Researcher: The target is a LuxR family transcriptional regulator from Enterobacteriaceae.

Target sequence: MFQIDKNIKIAIADEQPVVLTGLRTILHGIENVEIVECCNSGDALLKMLKKNDEPIDILLTDFTFTQGSNDDSFRLIRKIIDLQKVKHIFIFTDNRCAWMLHKLLQLGVSCLLSKRDDIAEQVNSAIASSRKQKTWISPHIKMLLAQADMDLANSSPMSELTERELQVIRLYVSGLRLKDIAEKLCRSVATVAVHKHNAMQKLNISNNIQLVTYIKSLNL

Starting binder: NNNGDDDEERDQLIIKLRAIAFTLNEAGAAIEMYMEDYGDDPEYQAMADYLFERGKDILRVVVKLQQ

Predicted complex (target, then binder):
């Protein structure tokens, strides 16, 4: 049930001034929403949260703030969560990488919003879901995650390796460790390990020595 | 009931199942990374394979729910 007498306090964060301006315009048109902070960097966002004594209901933030690594971006989100100054974190992103989007959900982000979907509709839907203590995911991101689900679930009895499985196997046999392969392919270690497992099952190979021997015999 | 309410419940179930499947896959991957450092072991490999297969079983349900 909506509390009519209390505005939702939102902080917004994005490096791009045009995004912040657009978010202000759209959020200003939504009833019972008050923008209490705007930040244009991860450092500014952390400083604001550390100084702020009042709870913020929603932080609507981009995921990637600088030219830093993906690990730095996830580390920022973990720091924000650990500060416990924000009730809900909404990620507003143009990122299309399914494993990164999934990792954000694992960290405890409440909603994933896409810069490719209608912003006002997404914000309204995300707020409604968060009041019910439910996670909300935009349609564009749902489609990305669904495609990744199908890829990992696909182990039909056909003997052909997928392109992703073949990529992983070639790198593994060349001597790269799972973690190095994950970094090279911009995928999670878990995803890489599953692709290797699925490939070995399709090849009817039960151990790593067999795998290396077989693939080298094929000049792959 | 409404398409909206059914869709919301299905979305929440998909999110929960996906999280469990990825946790199983992460555990399997952790076993394999351990073996990269400390040596292959058939019992550890069997456990990793088991975890990956259960994760895959769950993701098949997720895919079906999305159809």
């Amino acid at each position: 049930m909506f509390q009519i007498d209390k505005n939702i306090k939102i902080a917004i964060a994005d490096e791009q001034p045009v995004v912040l301006t657009g978010l202000r315009t759209i959020l200003h048109g939504i009833e019972n929403v008050e923008i209490v902070e705007c930040c244009n960097s991860g450092d500014a966002l952390l400083k604001m949260l550390k100084k702020n004594d009042e709870p913020i209901d929603i932080l609507l933030t981009d995921f990637t703030f600088t030219q830093g690594s993906n690990d730095d971006s996830f580390r920022l989100i973990r720091k924000i969560i650990d500060l416990q100054k924000v009730k809900h974190i909404f990620i507003f992103t143009d990122n299309r990488c399914a494993w990164m989007l999934h990792k954000l959900l694992q960290l405890g982000v409440s909603c994933l919003l896409s810069k490719r979907d209608d912003i006002a509709e997404q914000v309204n839907s995300a707020i409604a879901s968060s009041r019910k203590q439910k996670t909300w995911i935009s349609p564009h991101i749902k489609m990305l995650l669904a495609q990744a689900d199908m890829d990992l679930a696909n182990s039909s009895p056909m003997s052909e390796l997928t392109e992703r499985e073949l990529q992983v196997i070639r790198l593994y046999v060349s001597g790269l460790r799972l973690k190095d392969i994950a970094e090279k392919l911009c995928r999670s270690v878990a995803t890489v390990a599953v692709h290797k497992h699925n490939a070995m099952q399709k090849l009817n190979i039960s151990n790593n020595i067999q795998l290396v021997t077989y693939i080298k015999s094929l000049n792959l | 009931n409404n398409n909206g309410d059914d869709d919301e419940e299905r979305d929440q179930l998909i999110i929960k199942l996906r999280a469990i499947a990825f946790t199983l896959n992460e555990a399997g991957a952790a076993i394999e990374m351990y073996m990269e450092d400390y040596g292959d072991d058939p019992e550890y490999q069997a456990m990793a394979d088991y975890l990956f297969e259960r994760g895959k079983d769950i993701l098949r349900v997720v895919v079906k729910l999305q159809q």

Modeller: Every structure here, and every gain, loss or tie in binding, is computed rather than measured.

Researcher: The first candidate combines E36→R in the binder's first helix with K56→Y and L59→F in its second. Is it predicted to bind worse than the start, our reference?

Modeller: Yes, far worse, and no reliable pose emerges. Binder E36 forms a salt bridge with target R177, which arginine would probably repel. The new rings also replace K56, hydrogen-bonded to target S155 and N198, and L59, resting on target L152 and A153. No single edit can be blamed.

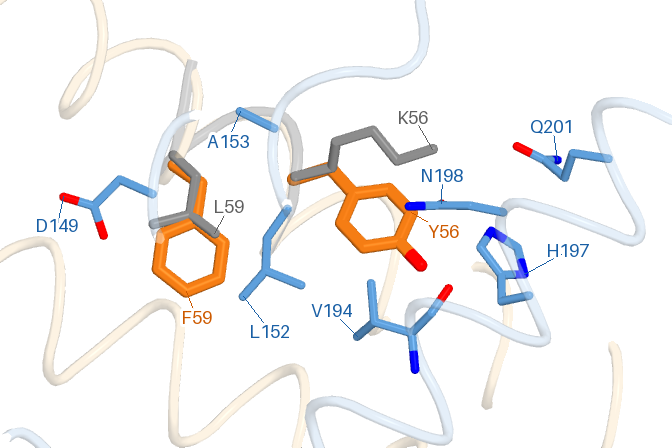
K56→Y and L59→F are overlaid on the earlier pose near target L152, A153 and N198, with old side chains gray, new ones orange and target residues blue. These views use one predicted model apiece and draw its polar contacts as dashes; some don't hold up in repeat predictions, and the text doesn't count them.

Researcher: How do the predictions classify A29→K, in the first helix: affinity-enhancing, affinity-reducing or neutral?

Modeller: Affinity-reducing. The alanine sits against target V189, whereas lysine finds no stable partner. The binder shifts, losing contacts with target V189, V194 and K196. A long, charged side chain seems ill suited to this nonpolar spot.

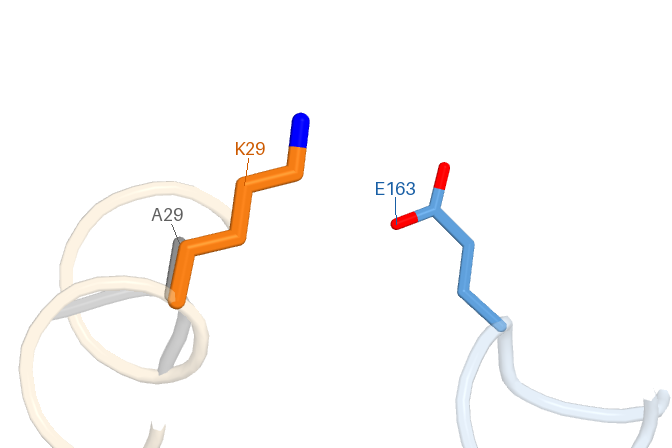
A29→K is shown with target E163, the old binder overlaid on the new pose.

Researcher: Do E8→A in the first helix and D49→Y and V62→A in the second improve predicted binding?

Modeller: No, they're roughly neutral. The alanines give up a salt bridge to target K132 and most contact with target D149. Tyrosine keeps position 49 against target H197 and hydrogen-bonds to target Q201 instead. Gains and losses may cancel, and the reference stays.

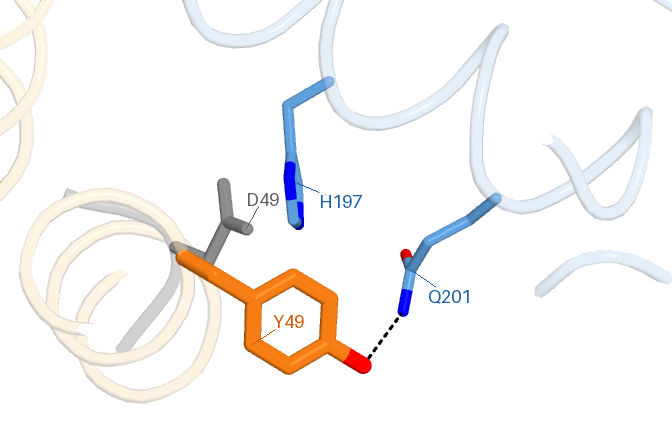
D49→Y is shown with target H197 and Q201.

Researcher: Does E53→Q, in the second helix, weaken or strengthen modelled binding?

Modeller: It weakens it. Glutamate hydrogen-bonds to target H197, while glutamine only grazes H197 and Q201. They are similar in size, so the charged carboxylate is probably the better partner for that histidine.

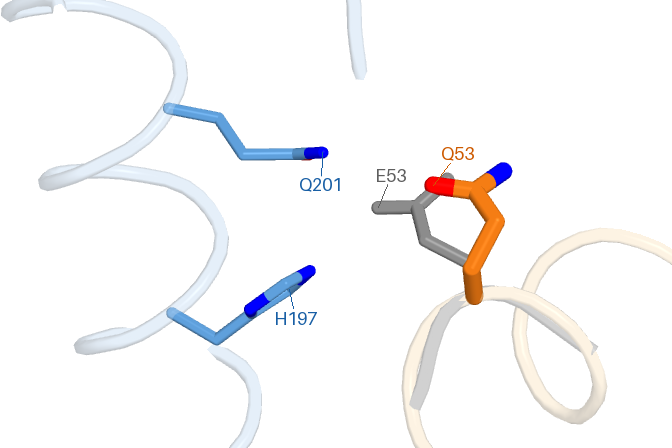
E53→Q is shown with target H197 and Q201.

Researcher: Is neighbouring F52→G bad news for predicted binding?

Modeller: Yes, it's bad news, and the pose becomes uncertain. The phenylalanine covers target A193, V194 and H197. Glycine has no side chain to bury there and may also loosen the helix.

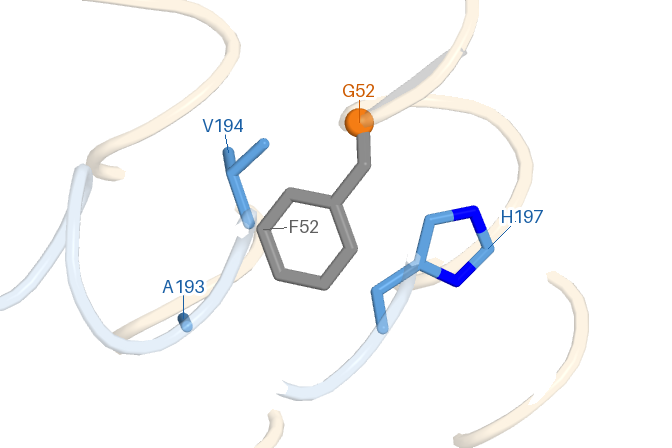
F52→G is shown with target A193, V194 and H197.

Researcher: Is a candidate with R18→I and E26→A in the first helix, plus F52→R, predicted to bind worse?

Modeller: Yes, far worse, with no dependable pose. Isoleucine cannot reproduce R18's salt bridge to target D149, nor alanine E26's hydrogen bond to target Q106. The ring at 52 goes too, a likely contributor given the glycine result.

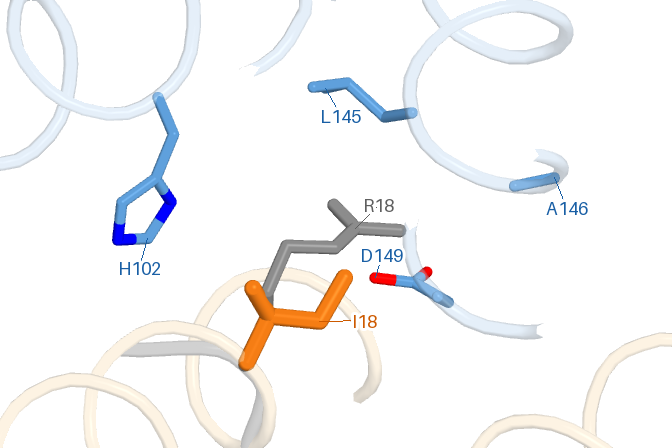
R18→I is overlaid on the earlier pose beside target H102, L145 and D149.

Researcher: Which affinity class is predicted for E36→W alone?

Modeller: Affinity-reducing. Tryptophan lies against target Y172, G175, L176 and R177, but forfeits the salt bridge to R177 and a hydrogen bond to target L178's backbone. Added bulk apparently cannot replace those polar links.

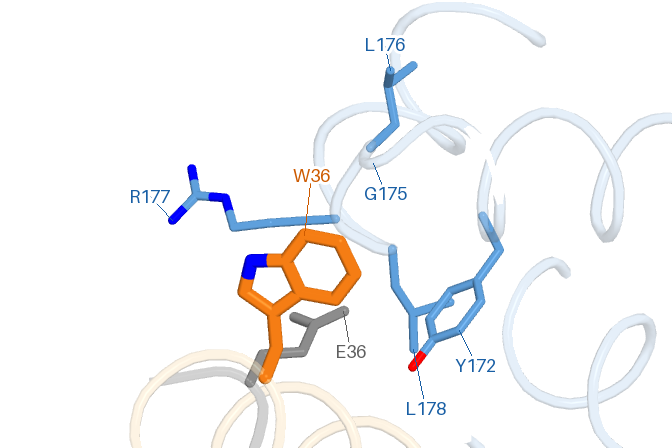
E36→W is shown with target Y172 and G175 through L178.

Researcher: Does E26→N improve modelled binding?

Modeller: No, it's about level, so the reference stands. The shorter asparagine loses the hydrogen bond to target Q106 and merely brushes that residue and target A190. That bond seems dispensable.

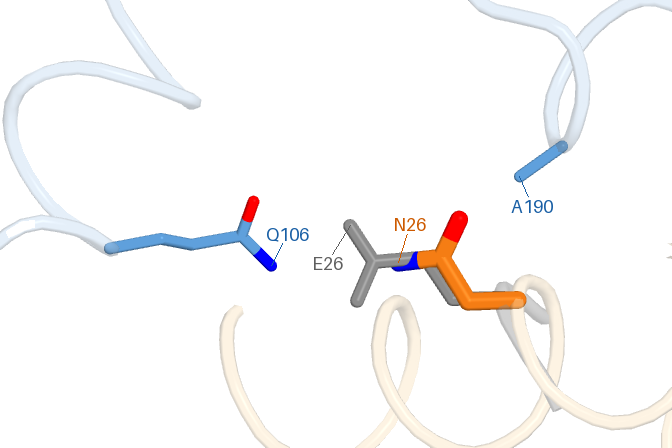
E26→N is shown with target Q106 and A190.

Researcher: Take N25→F in the first helix, D40→E in the connecting loop and D49→W. Do they weaken or strengthen predicted binding?

Modeller: They strengthen it, and this becomes the reference. Phenylalanine gives target V194 a nonpolar partner in place of asparagine. The longer glutamate hydrogen-bonds to target N208, which aspartate hardly reaches. Tryptophan trades a hydrogen bond to target H197 for packing across H197, M200 and S206. Binder E32 loses its salt bridge to target K196. Greater burial plausibly helps, but the credit cannot be divided.

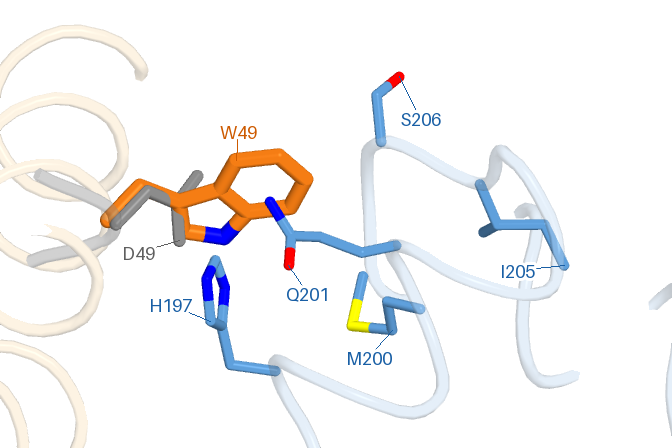
D49→W is shown with target H197, M200 and S206.

Researcher: On that new reference, are E8→R, R18→Q and K56→P bad news for predicted binding?

Modeller: Yes, very bad. Position 8 now puts a positive charge beside its former partner, target K132. Glutamine reduces the salt bridge with target D149 to a hydrogen bond. Proline drops hydrogen bonds to target N198 and Q201 and may distort the second helix. Each could contribute.

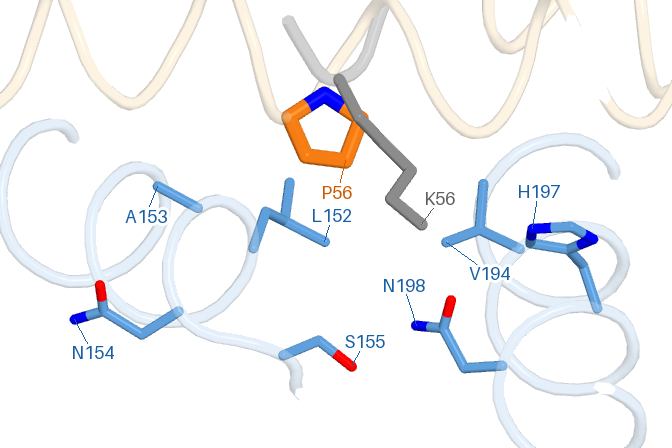
K56→P is shown with target L152, A153 and N198.

Researcher: Is R60→D, in the second helix, predicted to bind worse?

Modeller: No, better, and it is carried forward as the reference. Arginine hydrogen-bonds to target S155 and the backbone of target A153, whereas aspartate scarcely meets A153. The contacts don't explain this gain.

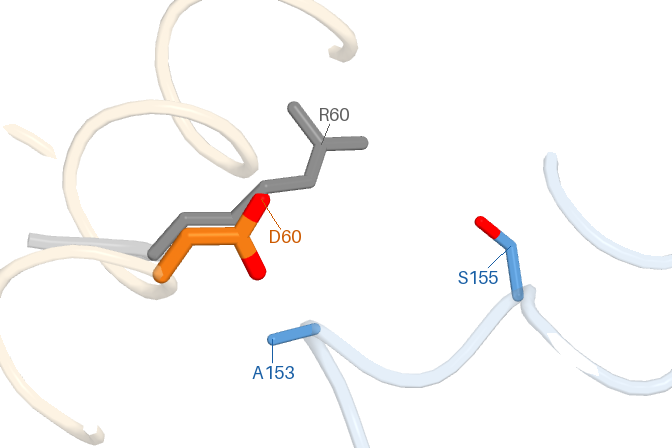
R60→D is shown with target A153 and S155.

Researcher: How do the predictions classify A19→S, F25→H and E36→Q, all in the first helix?

Modeller: Affinity-reducing. Position 19 stays at the fringe. Histidine still meets target V194 but is more polar than phenylalanine. Glutamine hydrogen-bonds to the target backbone at L176 and L178, without the salt bridge to R177. Binder F22 also leaves target L152, so the cause is unresolved.

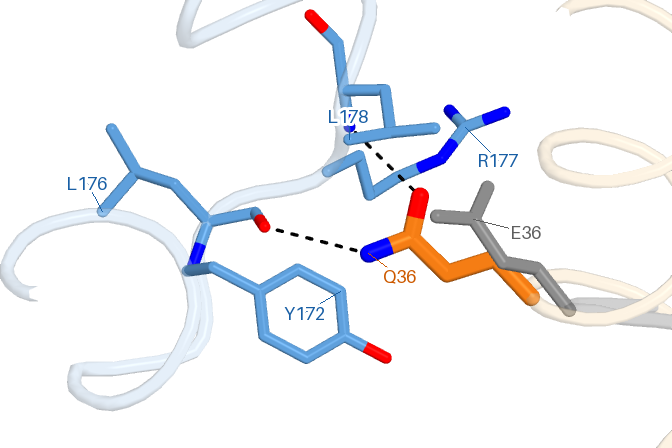
E36→Q is shown with target L176, R177 and L178.

Researcher: Do D11→R, I15→L and F22→E, along the same helix, improve modelled binding?

Modeller: No, they make it worse. Arginine loses the salt bridge to target K142, leucine leaves target T135 and I137, and glutamate abandons the ring's place against target H102 and L152. The pose shifts, and binder E8 and Q12 lose contacts too. This stretch probably grips as a unit.

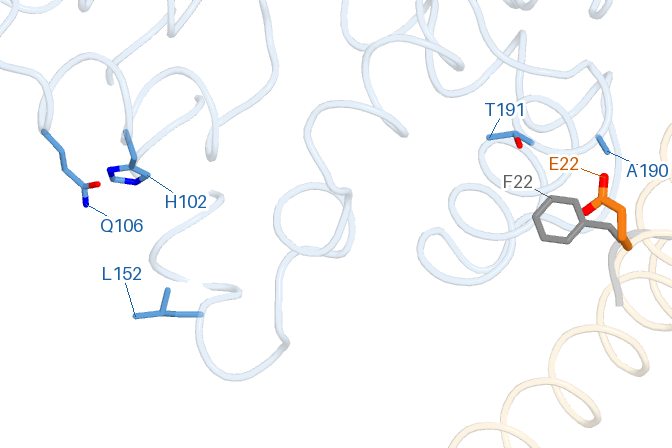
F22→E is shown with target H102, L152 and A190.

Researcher: Does A29→Y weaken or strengthen predicted binding?

Modeller: It weakens it. Tyrosine reaches target L178 and A193 as well as V189, but binder M33 comes off V189, and binder E26 and E36 lose hydrogen bonds. Together with the lysine result, this suggests room for only a small residue.

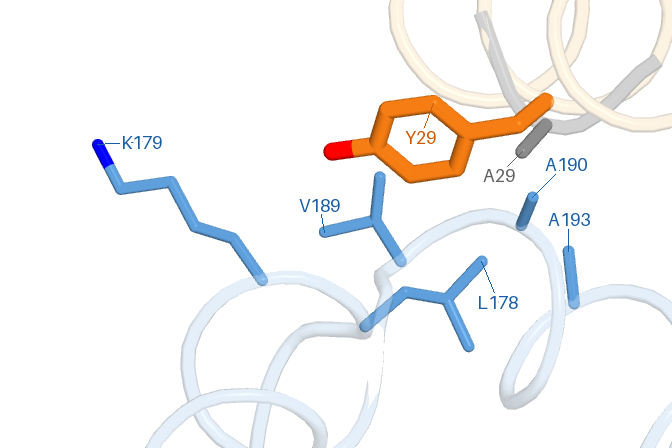
A29→Y is shown with target L178, V189 and A193.

Researcher: Are E8→D, F22→Y and E36→Q bad news for modelled binding?

Modeller: Neither good nor bad, so the reference stays. The shorter aspartate falls short of a salt bridge to target K132. Tyrosine preserves the packing on target H102 and L152, and glutamine keeps touching target R177 and hydrogen-bonding to target L178's backbone. Retaining shape and hydrogen bonding may suffice here.

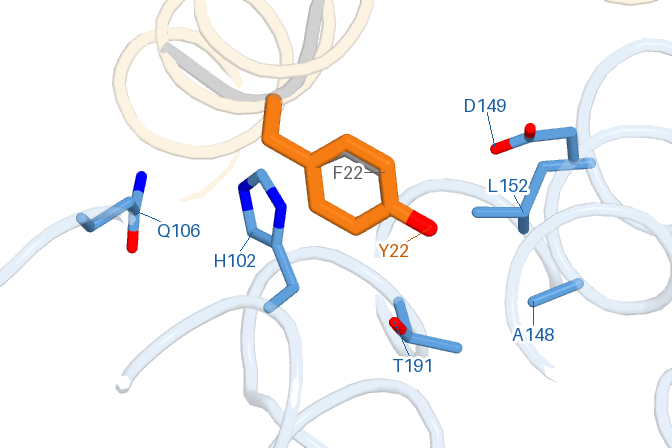
F22→Y is shown with target H102 and L152.

Researcher: Is a candidate with E8→L, E53→R and K56→R predicted to bind worse?

Modeller: Yes, worse. Leucine touches target S129 and K134 but cannot pair with K132. R56 keeps the hydrogen bond to target N198 and adds one to Q201, while R53 loses the bond to target H197. That loss echoes E53→Q, making it a reasonable suspect.

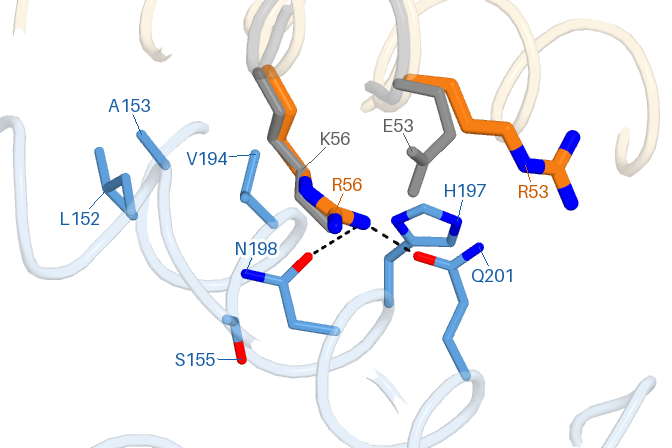
K56→R and E53→R are shown with target H197, N198 and Q201.

Researcher: Which affinity class is predicted for E32→M, in the first helix?

Modeller: Neutral, and it isn't kept. In this reference, glutamate only skims target L178, A193 and K196. Methionine settles against L178 and K196 with no evident benefit, suggesting a tolerant position.

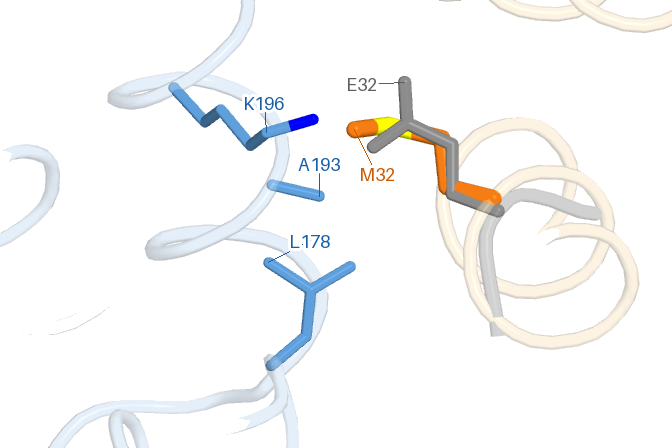
E32→M is shown with target L178, A193 and K196.

Researcher: Do F22→Y, F25→H and E36→Q together improve predicted binding?

Modeller: No, they make it far worse. The new rings keep their target partners, H102 and L152 for tyrosine and V194 for histidine, while glutamine again lacks the salt bridge to target R177. Since F22→Y and E36→Q are tolerated alongside E8→D, suspicion falls on F25→H, present in another weakened candidate too. V194 may prefer a nonpolar ring, though that edit is never isolated and the contacts don't explain so large a drop.

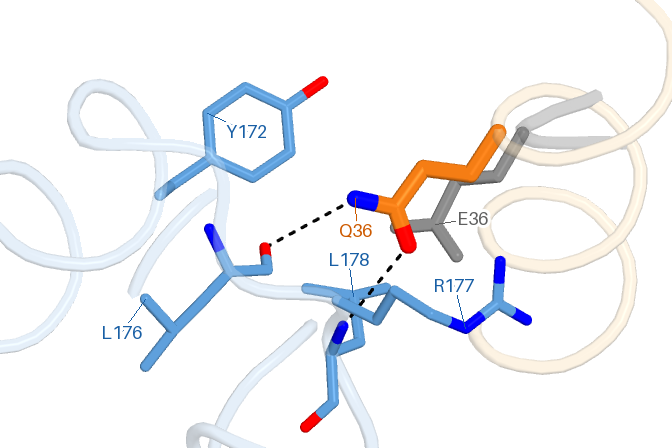
E36→Q is shown with target Y172, L176, R177 and L178.

Researcher: Which design comes out best overall?

Modeller: The reference carrying N25→F, D40→E, D49→W and R60→D. It is predicted to bind far better than the start, with a confidently modelled interface.

Final binder: NNNGDDDEERDQLIIKLRAIAFTLFEAGAAIEMYMEDYGEDPEYQAMAWYLFERGKDILDVVVKLQQ

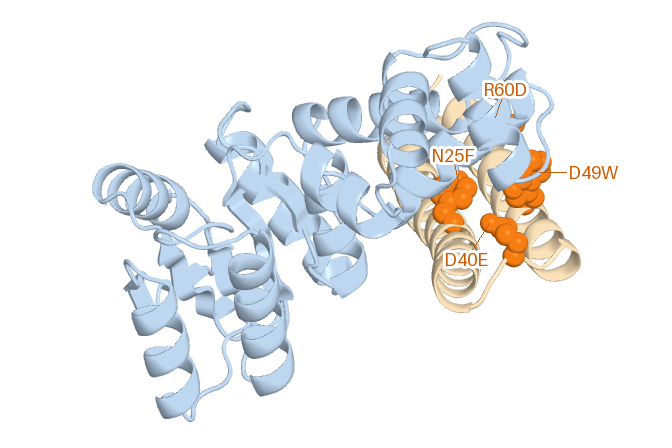
The final complex shows the target in pale blue and the binder in pale orange, with side chains that differ from the start as orange spheres.

Researcher: What does this target want from a binder?

Modeller: The predictions favor aromatic cover for the target surface around V194, H197 and M200, supplied by binder F52 and, on evidence from combined edits, F25 and W49. They also favor a small residue at binder 29 against target V189, glutamate at 53 for target H197, and aspartate over arginine at 60, for reasons that remain unclear. At binder 36, glutamate suits target R177 and L178, with glutamine tolerated in one combination.

Less certainly, because these change only in groups, they favor a ring at binder 22 against target H102 and L152, I15 against target T135 and I137, and matched charges between binder D11 and target K142 and between binder R18 and target D149. Binder E40 and K56 supply hydrogen bonds to target N208 and N198, while positions 26 and 32 appear more forgiving.

The predictions argue against bulk at 29 or 36, glycine at 52, and probably histidine at 25, proline within the second helix and positive charges facing the target's lysines and arginines. Extra contacts alone are no guarantee, since a larger side chain can cost more than it adds.